Mutating a minibinder against the 3-isopropylmalate dehydratase small subunit

The target is the 3-isopropylmalate dehydratase small subunit: MNKIVEGKAYVFGSNIDTDQIYPGRYLALTDPALVAEHVMEGADPDFVNKVQPGDIIVAAKNFGCGSSREHAVITIKNAGVGAILAESFSRIFYRNAINLGLPVLVIPDIAAKVKSGDRLSVDIQTGLVRNETSGIEVRGEQISEYMFHILENDGIKNLIKKKYEK

The starting minibinder: MKKKNRRRFLNKKKLKEALKEIRKFRKNFDEDDQYLFEQYMKLIKDLFEEGNGKIEVDVFMDTMQTLFKMIDYPEFSELIKNLIELIQ

In silico complex, binder last:
Amino acid sequence: MNKIVEGKAYVFGSNIDTDQIYPGRYLALTDPALVAEHVMEGADPDFVNKVQPGDIIVAAKNFGCGSSREHAVITIKNAGVGAILAESFSRIFYRNAINLGLPVLVIPDIAAKVKSGDRLSVDIQTGLVRNETSGIEVRGEQISEYMFHILENDGIKNLIKKKYEK
Amino acid sequence: MKKKNRRRFLNKKKLKEALKEIRKFRKNFDEDDQYLFEQYMKLIKDLFEEGNGKIEVDVFMDTMQTLFKMIDYPEFSELIKNLIELIQ
């Protein structure tokens, strides 16, 4: 995982739930590429056609609310999204993201400070966000050293395997 | 990179005993913590199966420590002591 994530922002509102992130009718899919094809389909059906590797989801409050589906994290990660910046997350989504190696940062008022299309530079470890388009800098909540270590190793399963490899 | 000289493993019997002790605390967790707890139990079972019916003690303990740090469980120290005694 890159400690600095750079990409274009896609701004969403509050209460983007797991069905909007990954519709329930696709829960039987297991192929990562097929799962990625439905990323954010319930919130923006065109998102999958616009997103590029390293791009950044920006949201307001309660991102990932609703059912406790790992597919909501998997679809975003496999689509190549580099990080999610939100004013808050549901606890289950936040924990799923960390455990699956998808960077997530809690940043007050971030959705009001970023427009879709802005280019952001995000330091995952420190929570520093530079909006290269507007020139604004903001600082989110710093992820604990422990959670950052999980992210740094692309998730908890990978961390454990790398630690005890060889 | 220094290799660990004493590798200890939990077999099926010892893993069941360890999980039984850990599950005693599950009822004290709120719904979100219970969900996370069950995700980590599944991870342990997957690692056990991938290890052909055993899981290294250090792997098991690191995974449990990760879970309880994320839950921020107040009796974490005592639970760890109990697990160490069980798998000795």
């Amino acid at each position: 995982m890159n400690k600095i994530v750079e990409g274009k922002a896609y701004v969403f509102g509050s209460n983007i739930d797991t069905d909007q992130i990954y519709p329930g009718r696709y829960l039987a899919l297991t192929d990562p590429a097929l799962v990625a094809e439905h990323v954010m389909e319930g919130a923006d059906p065109d998102f999958v056609n616009k997103v590029q590797p390293g791009d950044i989801i920006v949201a307001a409050k309660n991102f990932g609310c609703g059912s406790s589906r790992e597919h909501a994290v998997i679809t975003i990660k496999n689509a190549g999204v580099g990080a999610i910046l939100a004013e808050s997350f549901s606890r289950i989504f936040y924990r799923n993201a960390i455990n699956l190696g998808l960077p997530v940062l809690v940043i007050p008022d971030i959705a009001a400070k970023v427009k879709s299309g802005d280019r952001l530079s995000v330091d995952i470890q420190t929570g520093l966000v530079r909006n290269e388009t507007s020139g604004i800098e903001v600082r989110g909540e710093q992820i604990s050293e422990y959670m950052f270590h999980i992210l740094e190793n692309d998730g908890i399963k990978n961390l454990i395997k790398k630690k005890y490899e060889k | 990179m220094k290799k660990k000289n004493r590798r200890r493993f939990l077999n099926k019997k010892k893993l069941k005993e360890a999980l039984k002790e850990i599950r005693k605390f599950r009822k004290n967790f709120d719904e979100d913590d219970q969900y996370l707890f069950e995700q980590y139990m599944k991870l342990i079972k997957d690692l056990f199966e991938e290890g052909n019916g055993k899981i290294e003690v250090d792997v098991f303990m690191d995974t449990m420590q990760t879970l309880f740090k994320m839950i921020d469980y107040p009796e974490f120290s005592e639970l760890i002591k109990n697990l160490i005694e069980l798998i000795q």

All structures here were predicted, and every effect on binding was computed from them rather than measured.

1. D32T/D33L made the modelled interaction much weaker than that of the starting design, which remained the running best. In binder helix 2, Asp32 and Asp33 had formed salt bridges with the target's Arg91, and Asp33 also with Arg95. The mutant could not be placed reliably. Removing negative charge opposite these arginines was the likely cause, though neither mutation was tested alone.

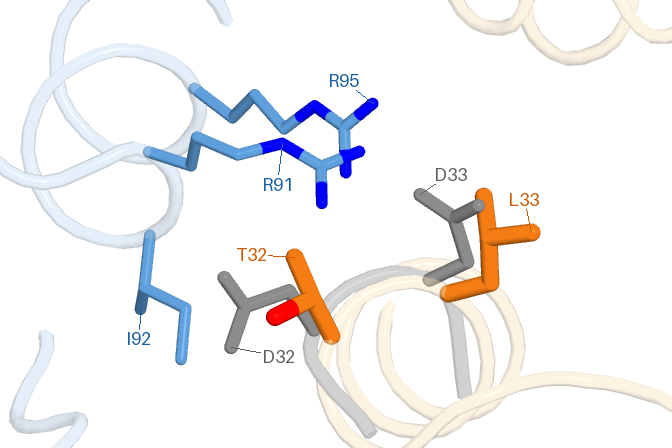
D32T/D33L laid onto the earlier design's pose near Arg91, Ile92 and Arg95, with old side chains gray, new ones orange and target residues blue. Throughout, dashed lines are the polar contacts of just the one model drawn; some don't hold up in repeat predictions, and the text doesn't count them.

2. L43F was expected to be a weaker binder than the running best. Leu43, in helix 2, had rested against the target's Ile156 and Lys157. With phenylalanine, no dependable binding arrangement emerged, suggesting that a rigid aromatic ring was too bulky for this spot.

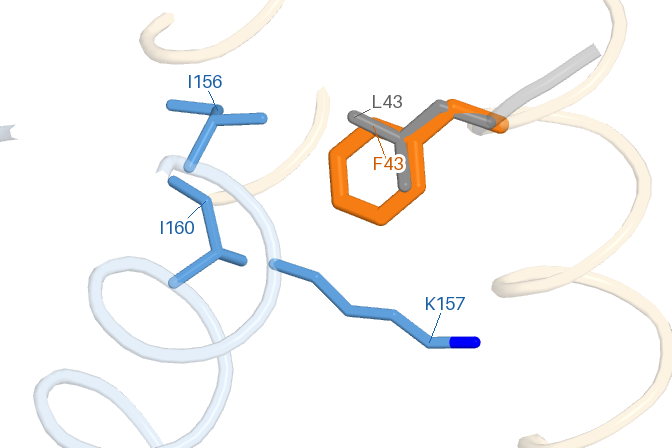
L43F beside the target's Ile156, Lys157 and Ile160.

3. With Y35P/L47V, the modelled interaction got weaker and the complex became uncertain. Tyr35 had hydrogen-bonded to the backbone of target Ser68 and lain against Ile92, while Leu47 only grazed Lys157 and Ile160. Proline removes the ring and hydroxyl and may have distorted helix 2, but the valine could also have contributed.

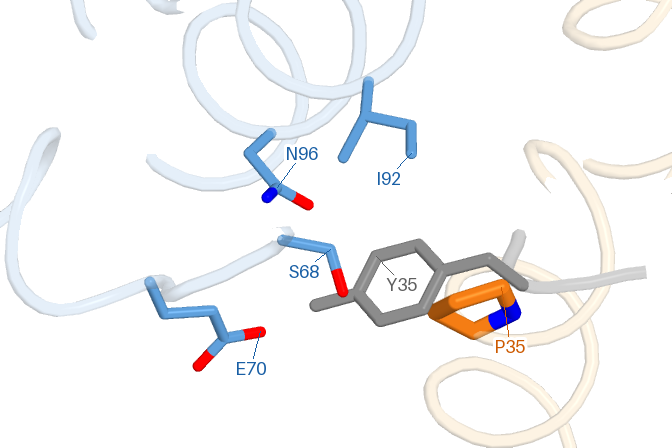
Y35P near the target's Ser68, Glu70, Ile92 and Asn96.

4. D32Y/T63I weakened the modelled interaction greatly, leaving no trustworthy placement of the binder. Tyrosine put a large neutral ring where Asp32 had paired with the target's Arg91 and nestled against Ile92. Thr63, in helix 3, had only brushed target Ile160, so position 32 looked the likelier cause.

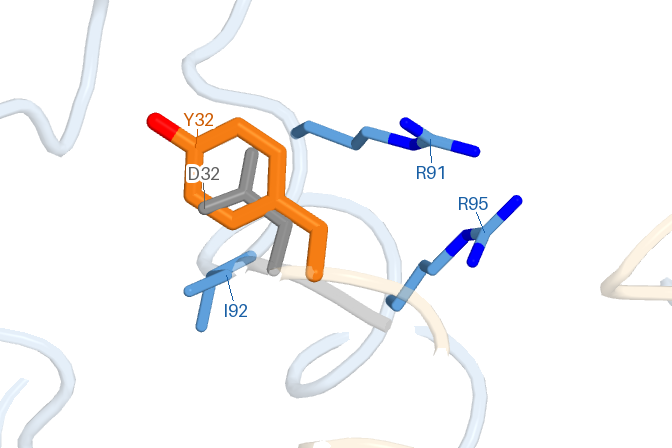
D32Y facing the target's Arg91, Ile92 and Arg95.

5. Y40M/E50S was expected to be a much weaker binder. In helix 2, Tyr40 had hydrogen-bonded to target Asn99 and leaned on Ile156, and Glu50 had formed salt bridges with Lys157 and Lys161. Methionine lacks the hydroxyl, and serine lacks both charge and reach. The mutant's position was uncertain, and either loss could have been responsible.

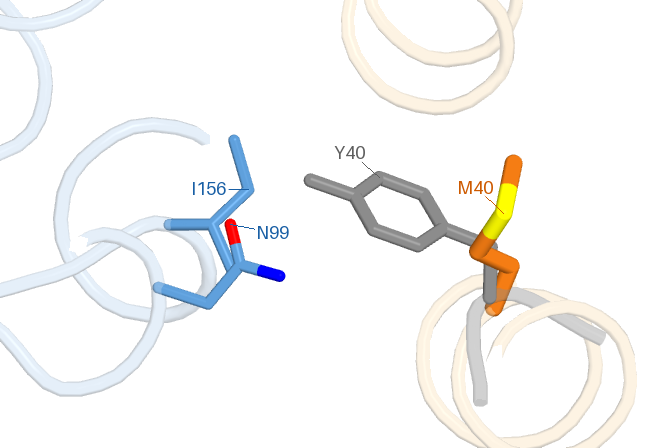
Y40M next to the target's Asn99 and Ile156.

6. M70L gave a weaker modelled interaction. Met70, in helix 3, had lain against the target's Arg95 and Asn99. Leucine kept the backbone hydrogen bond to Arg95 but made its side-chain contact with target Met147 instead. A shorter, branched residue probably followed this surface less well than flexible methionine.

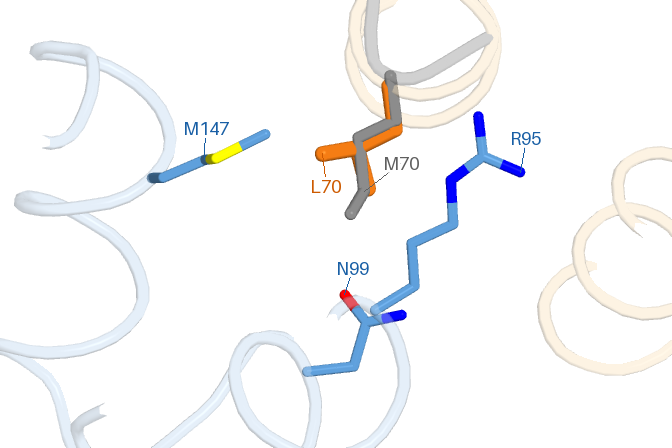
M70L among the target's Arg95, Asn99 and Met147.

7. D46E/V59A made the modelled interaction much stronger and became the running best. Asp46, in helix 2, had hardly reached the target's Lys157, whereas glutamate, longer by a methylene, formed a salt bridge with it. In helix 3, Ala59 still sat against target Tyr164, as valine had. The binder's Tyr35 also gained a hydrogen bond to Asn96. Better charge pairing and a closer fit at position 59 were both plausible, and the gain could not be divided between them.

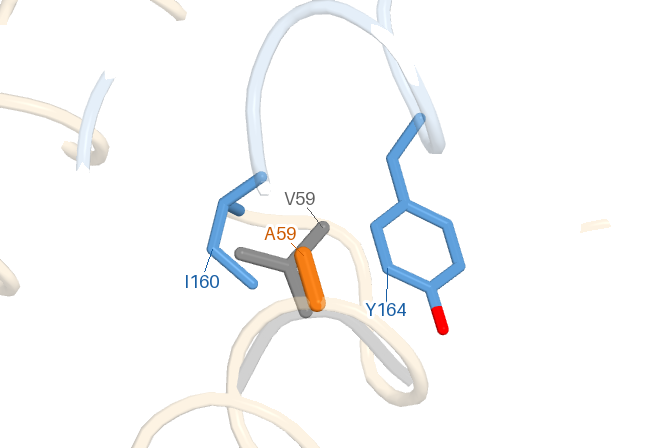
V59A beside the target's Ile160 and Tyr164.

8. L36K/E50Y was expected to be a far weaker binder than the new running best, and its placement was unreliable. Leu36 had rested on the target's Arg95, so lysine probably brought like charges together. Tyrosine removed the acid with which Glu50 had paired with target Lys157 and Lys161. Both designs that replaced Glu50 fared badly, but each carried another mutation.

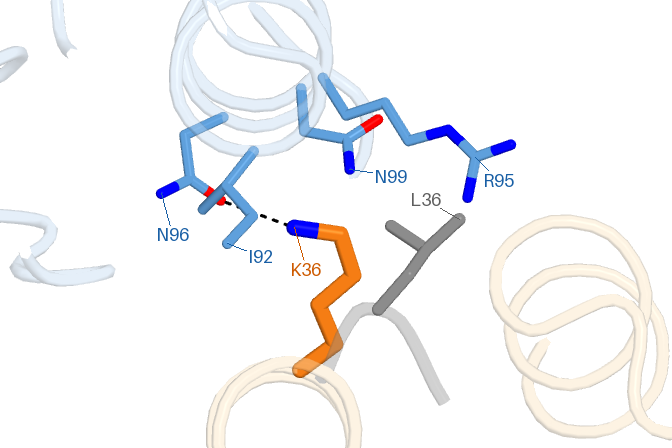
L36K near the target's Ile92, Arg95, Asn96 and Asn99.

9. After A59Q, the modelled interaction was much weaker. Glutamine kept alanine's contact with the target's Tyr164 and also reached Ile160, so touching more of the target did not help. A long polar side chain may have crowded this hydrophobic patch or buried its amide without a partner. That fitted the presence of the smaller, nonpolar valine and alanine in better designs.

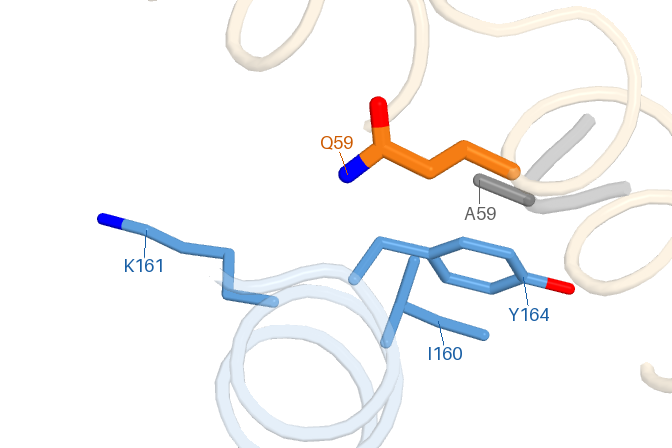
A59Q against the target's Ile160, Lys161 and Tyr164.

10. L36I was expected to be a weaker binder. Isoleucine lay against the target's Arg95 just as leucine had, and the binder's Asp62 picked up a contact with Ile160. These contacts did not explain the decline. Branching close to the backbone may have suited helix 2 less well.

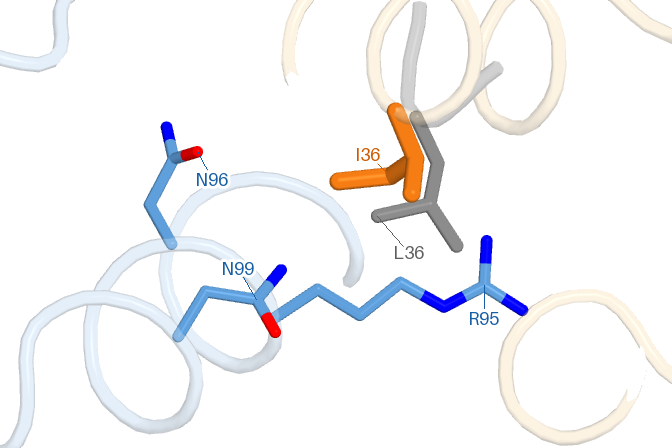
L36I near the target's Arg95, Asn96 and Asn99.

11. M70F weakened the modelled interaction. In the running best, Met70 touched the target's Ile98, Asn99 and Met147. Phenylalanine traded Ile98 for Arg95 and kept the backbone hydrogen bond, while the binder's Thr66 gained packing and a hydrogen bond with Tyr146. Since leucine had also done worse, the site seemed to favor a slender, flexible chain over hydrophobicity alone.

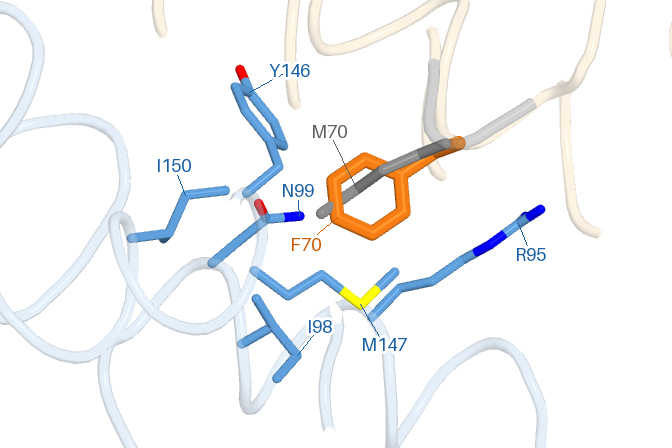
M70F among the target's Arg95, Ile98, Asn99, Tyr146, Met147 and Ile150.

12. D32Y, this time alone, was expected to be a much weaker binder, and no reliable complex emerged. Tyrosine was therefore enough to do the damage without the T63I of design 4. In the running best, Asp32 fitted against the target's Arg91 and Ile92 without a steady salt bridge, so added bulk may have mattered as well as lost charge.

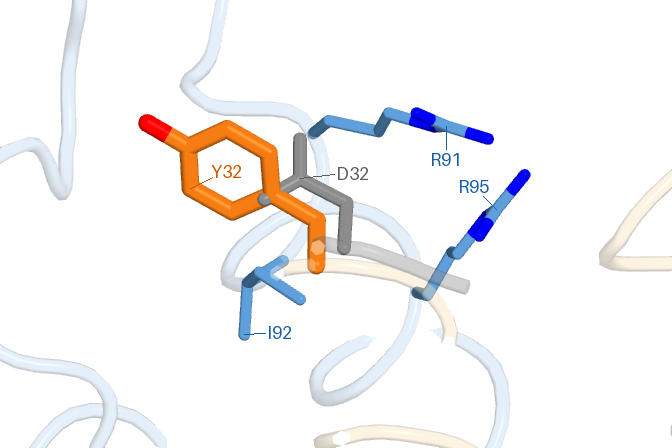
D32Y on its own, facing the target's Arg91, Ile92 and Arg95.

13. L43V left the modelled interaction essentially unchanged and was not kept. Valine stayed against the target's Lys157 but lost Ile156. Meanwhile, the binder's Gln39 came to rest on target Glu70, and Lys42 formed a salt bridge with the same residue, perhaps compensating. Position 43 apparently tolerated a smaller aliphatic residue better than the ring of design 2.

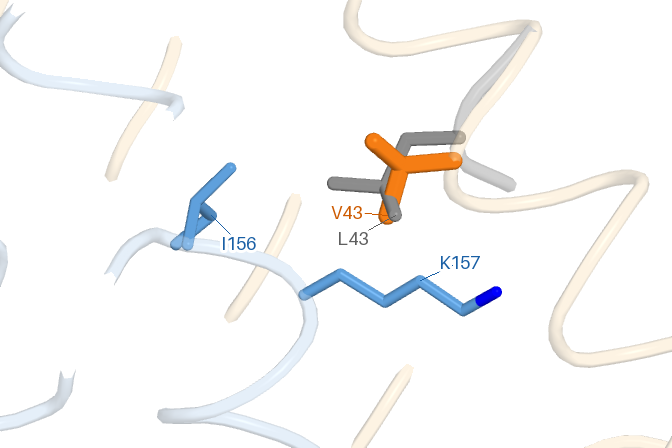
L43V beside the target's Ile156 and Lys157.

14. With D62H, the modelled interaction got stronger, and this design became the running best. Asp62, in helix 3, had formed a salt bridge with the target's Lys163 and both touched and hydrogen-bonded to Tyr164. Histidine gave up the salt bridge, kept the Tyr164 interactions and settled against Ile160 and Lys163. A polar ring covering that partly hydrophobic surface was apparently worth more than the charge pair.

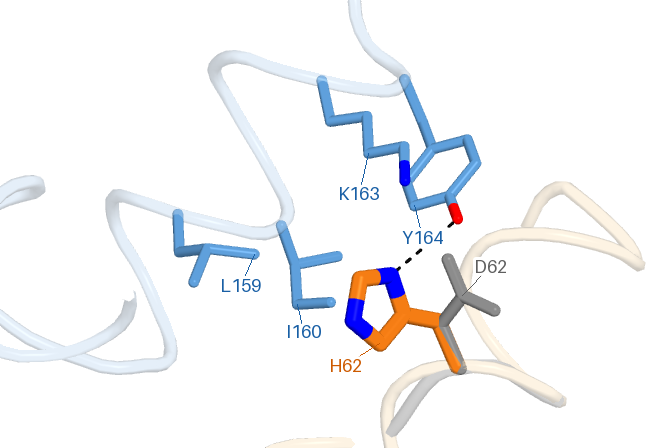
D62H among the target's Leu159, Ile160, Lys163 and Tyr164.

15. T66S was expected to be a weaker binder than this running best. Thr66, in helix 3, had rested on the target's Ile156, whereas serine hydrogen-bonded to Tyr146 instead. The binder's Gln39 gained contact with target Glu70, but Asp32 lost its packing on Arg91, and Met70 its packing on Asn99. Threonine's methyl group probably helped seat the helix.

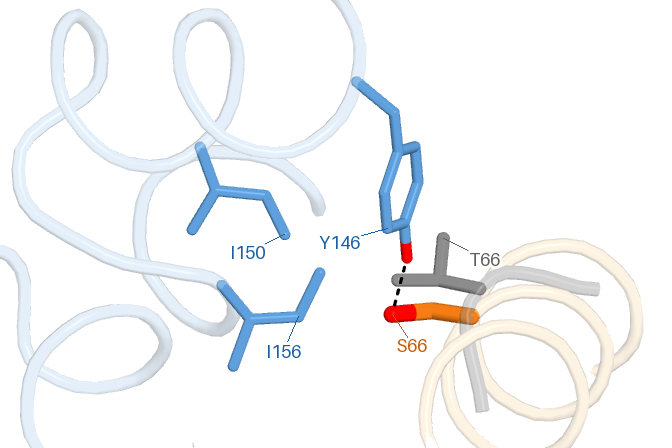
T66S near the target's Tyr146, Ile150 and Ile156.

16. K54E/T63L made no real difference to the modelled interaction and was not carried forward. Lys54, in a binder loop, had made no lasting contact, while glutamate formed a salt bridge with target Lys166. Leu63 reached both Ile156 and Ile160, the latter only skimmed by threonine. However, the binder's Met70 lost touch with Met147, which may have offset these additions.

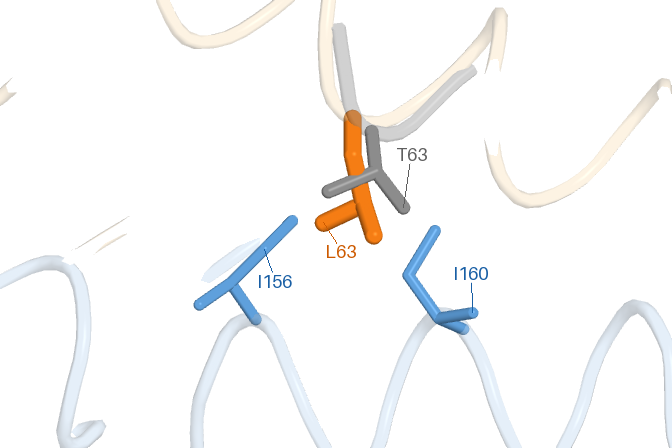
T63L beside the target's Ile156 and Ile160.

17. N82K was expected to bind about as well as the running best and was not kept. Position 82 lies in binder helix 4, and neither asparagine nor lysine made a persistent contact with the target, so the added charge presumably had little to act on.

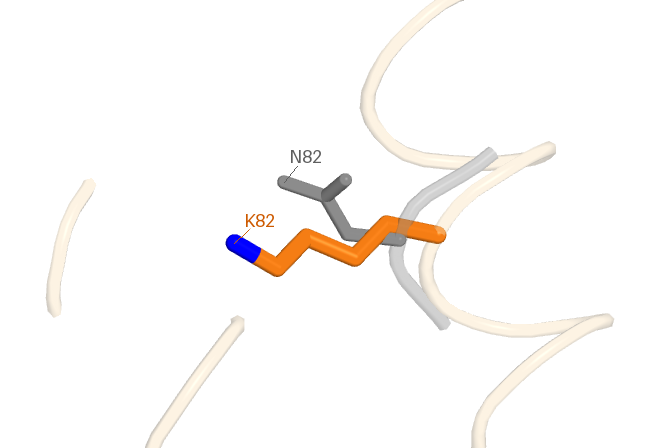
N82K, with no target residue close enough to be drawn.

The best design overall was design 14, carrying D46E/V59A/D62H. It was expected to be a much stronger binder than the start, and its interface was predicted with confidence.

Its sequence: MKKKNRRRFLNKKKLKEALKEIRKFRKNFDEDDQYLFEQYMKLIKELFEEGNGKIEVDAFMHTMQTLFKMIDYPEFSELIKNLIELIQ

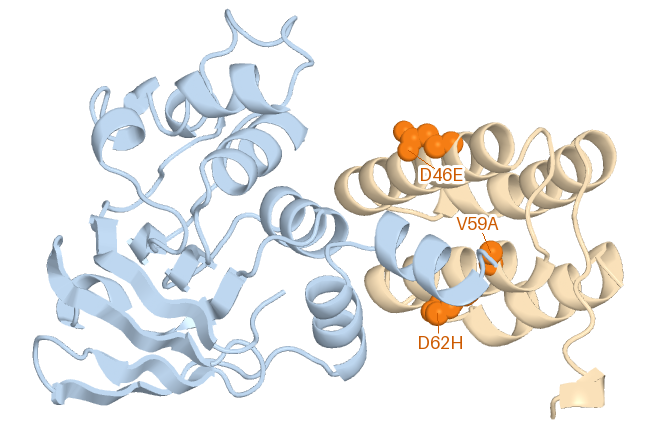
The whole final complex, with the target pale blue, the binder pale orange and the side chains that differ from the start as orange spheres.

The predictions favor a binder that meets this target's basic patches with acids: Asp30, Asp32 and Asp33 opposite the target's Arg91 and Arg95, and Glu46 and Glu50 opposite Lys157 and Lys161. Between these groups, helix 2 offers Tyr35 and Tyr40 for packing and hydrogen bonds to target Asn96 and Asn99, leucine at 36, and leucine or valine at 43. Several of these positions were changed only alongside others, so their individual weight is uncertain.

On helix 3, the predictions favor a small nonpolar residue at 59 against the target's Tyr164, histidine at 62 over Ile160, Lys163 and Tyr164, threonine at 66 against Ile156, and methionine at 70 between Arg95, Asn99 and Met147. They argue against aromatic rings at 32, 43 and 70, isoleucine at 36, glutamine at 59, serine at 66, leucine at 70 and, less directly, stripping acids from helix 2. New contacts alone did not reliably strengthen the modelled interaction, so each side chain also seems to need the right size and shape for its site.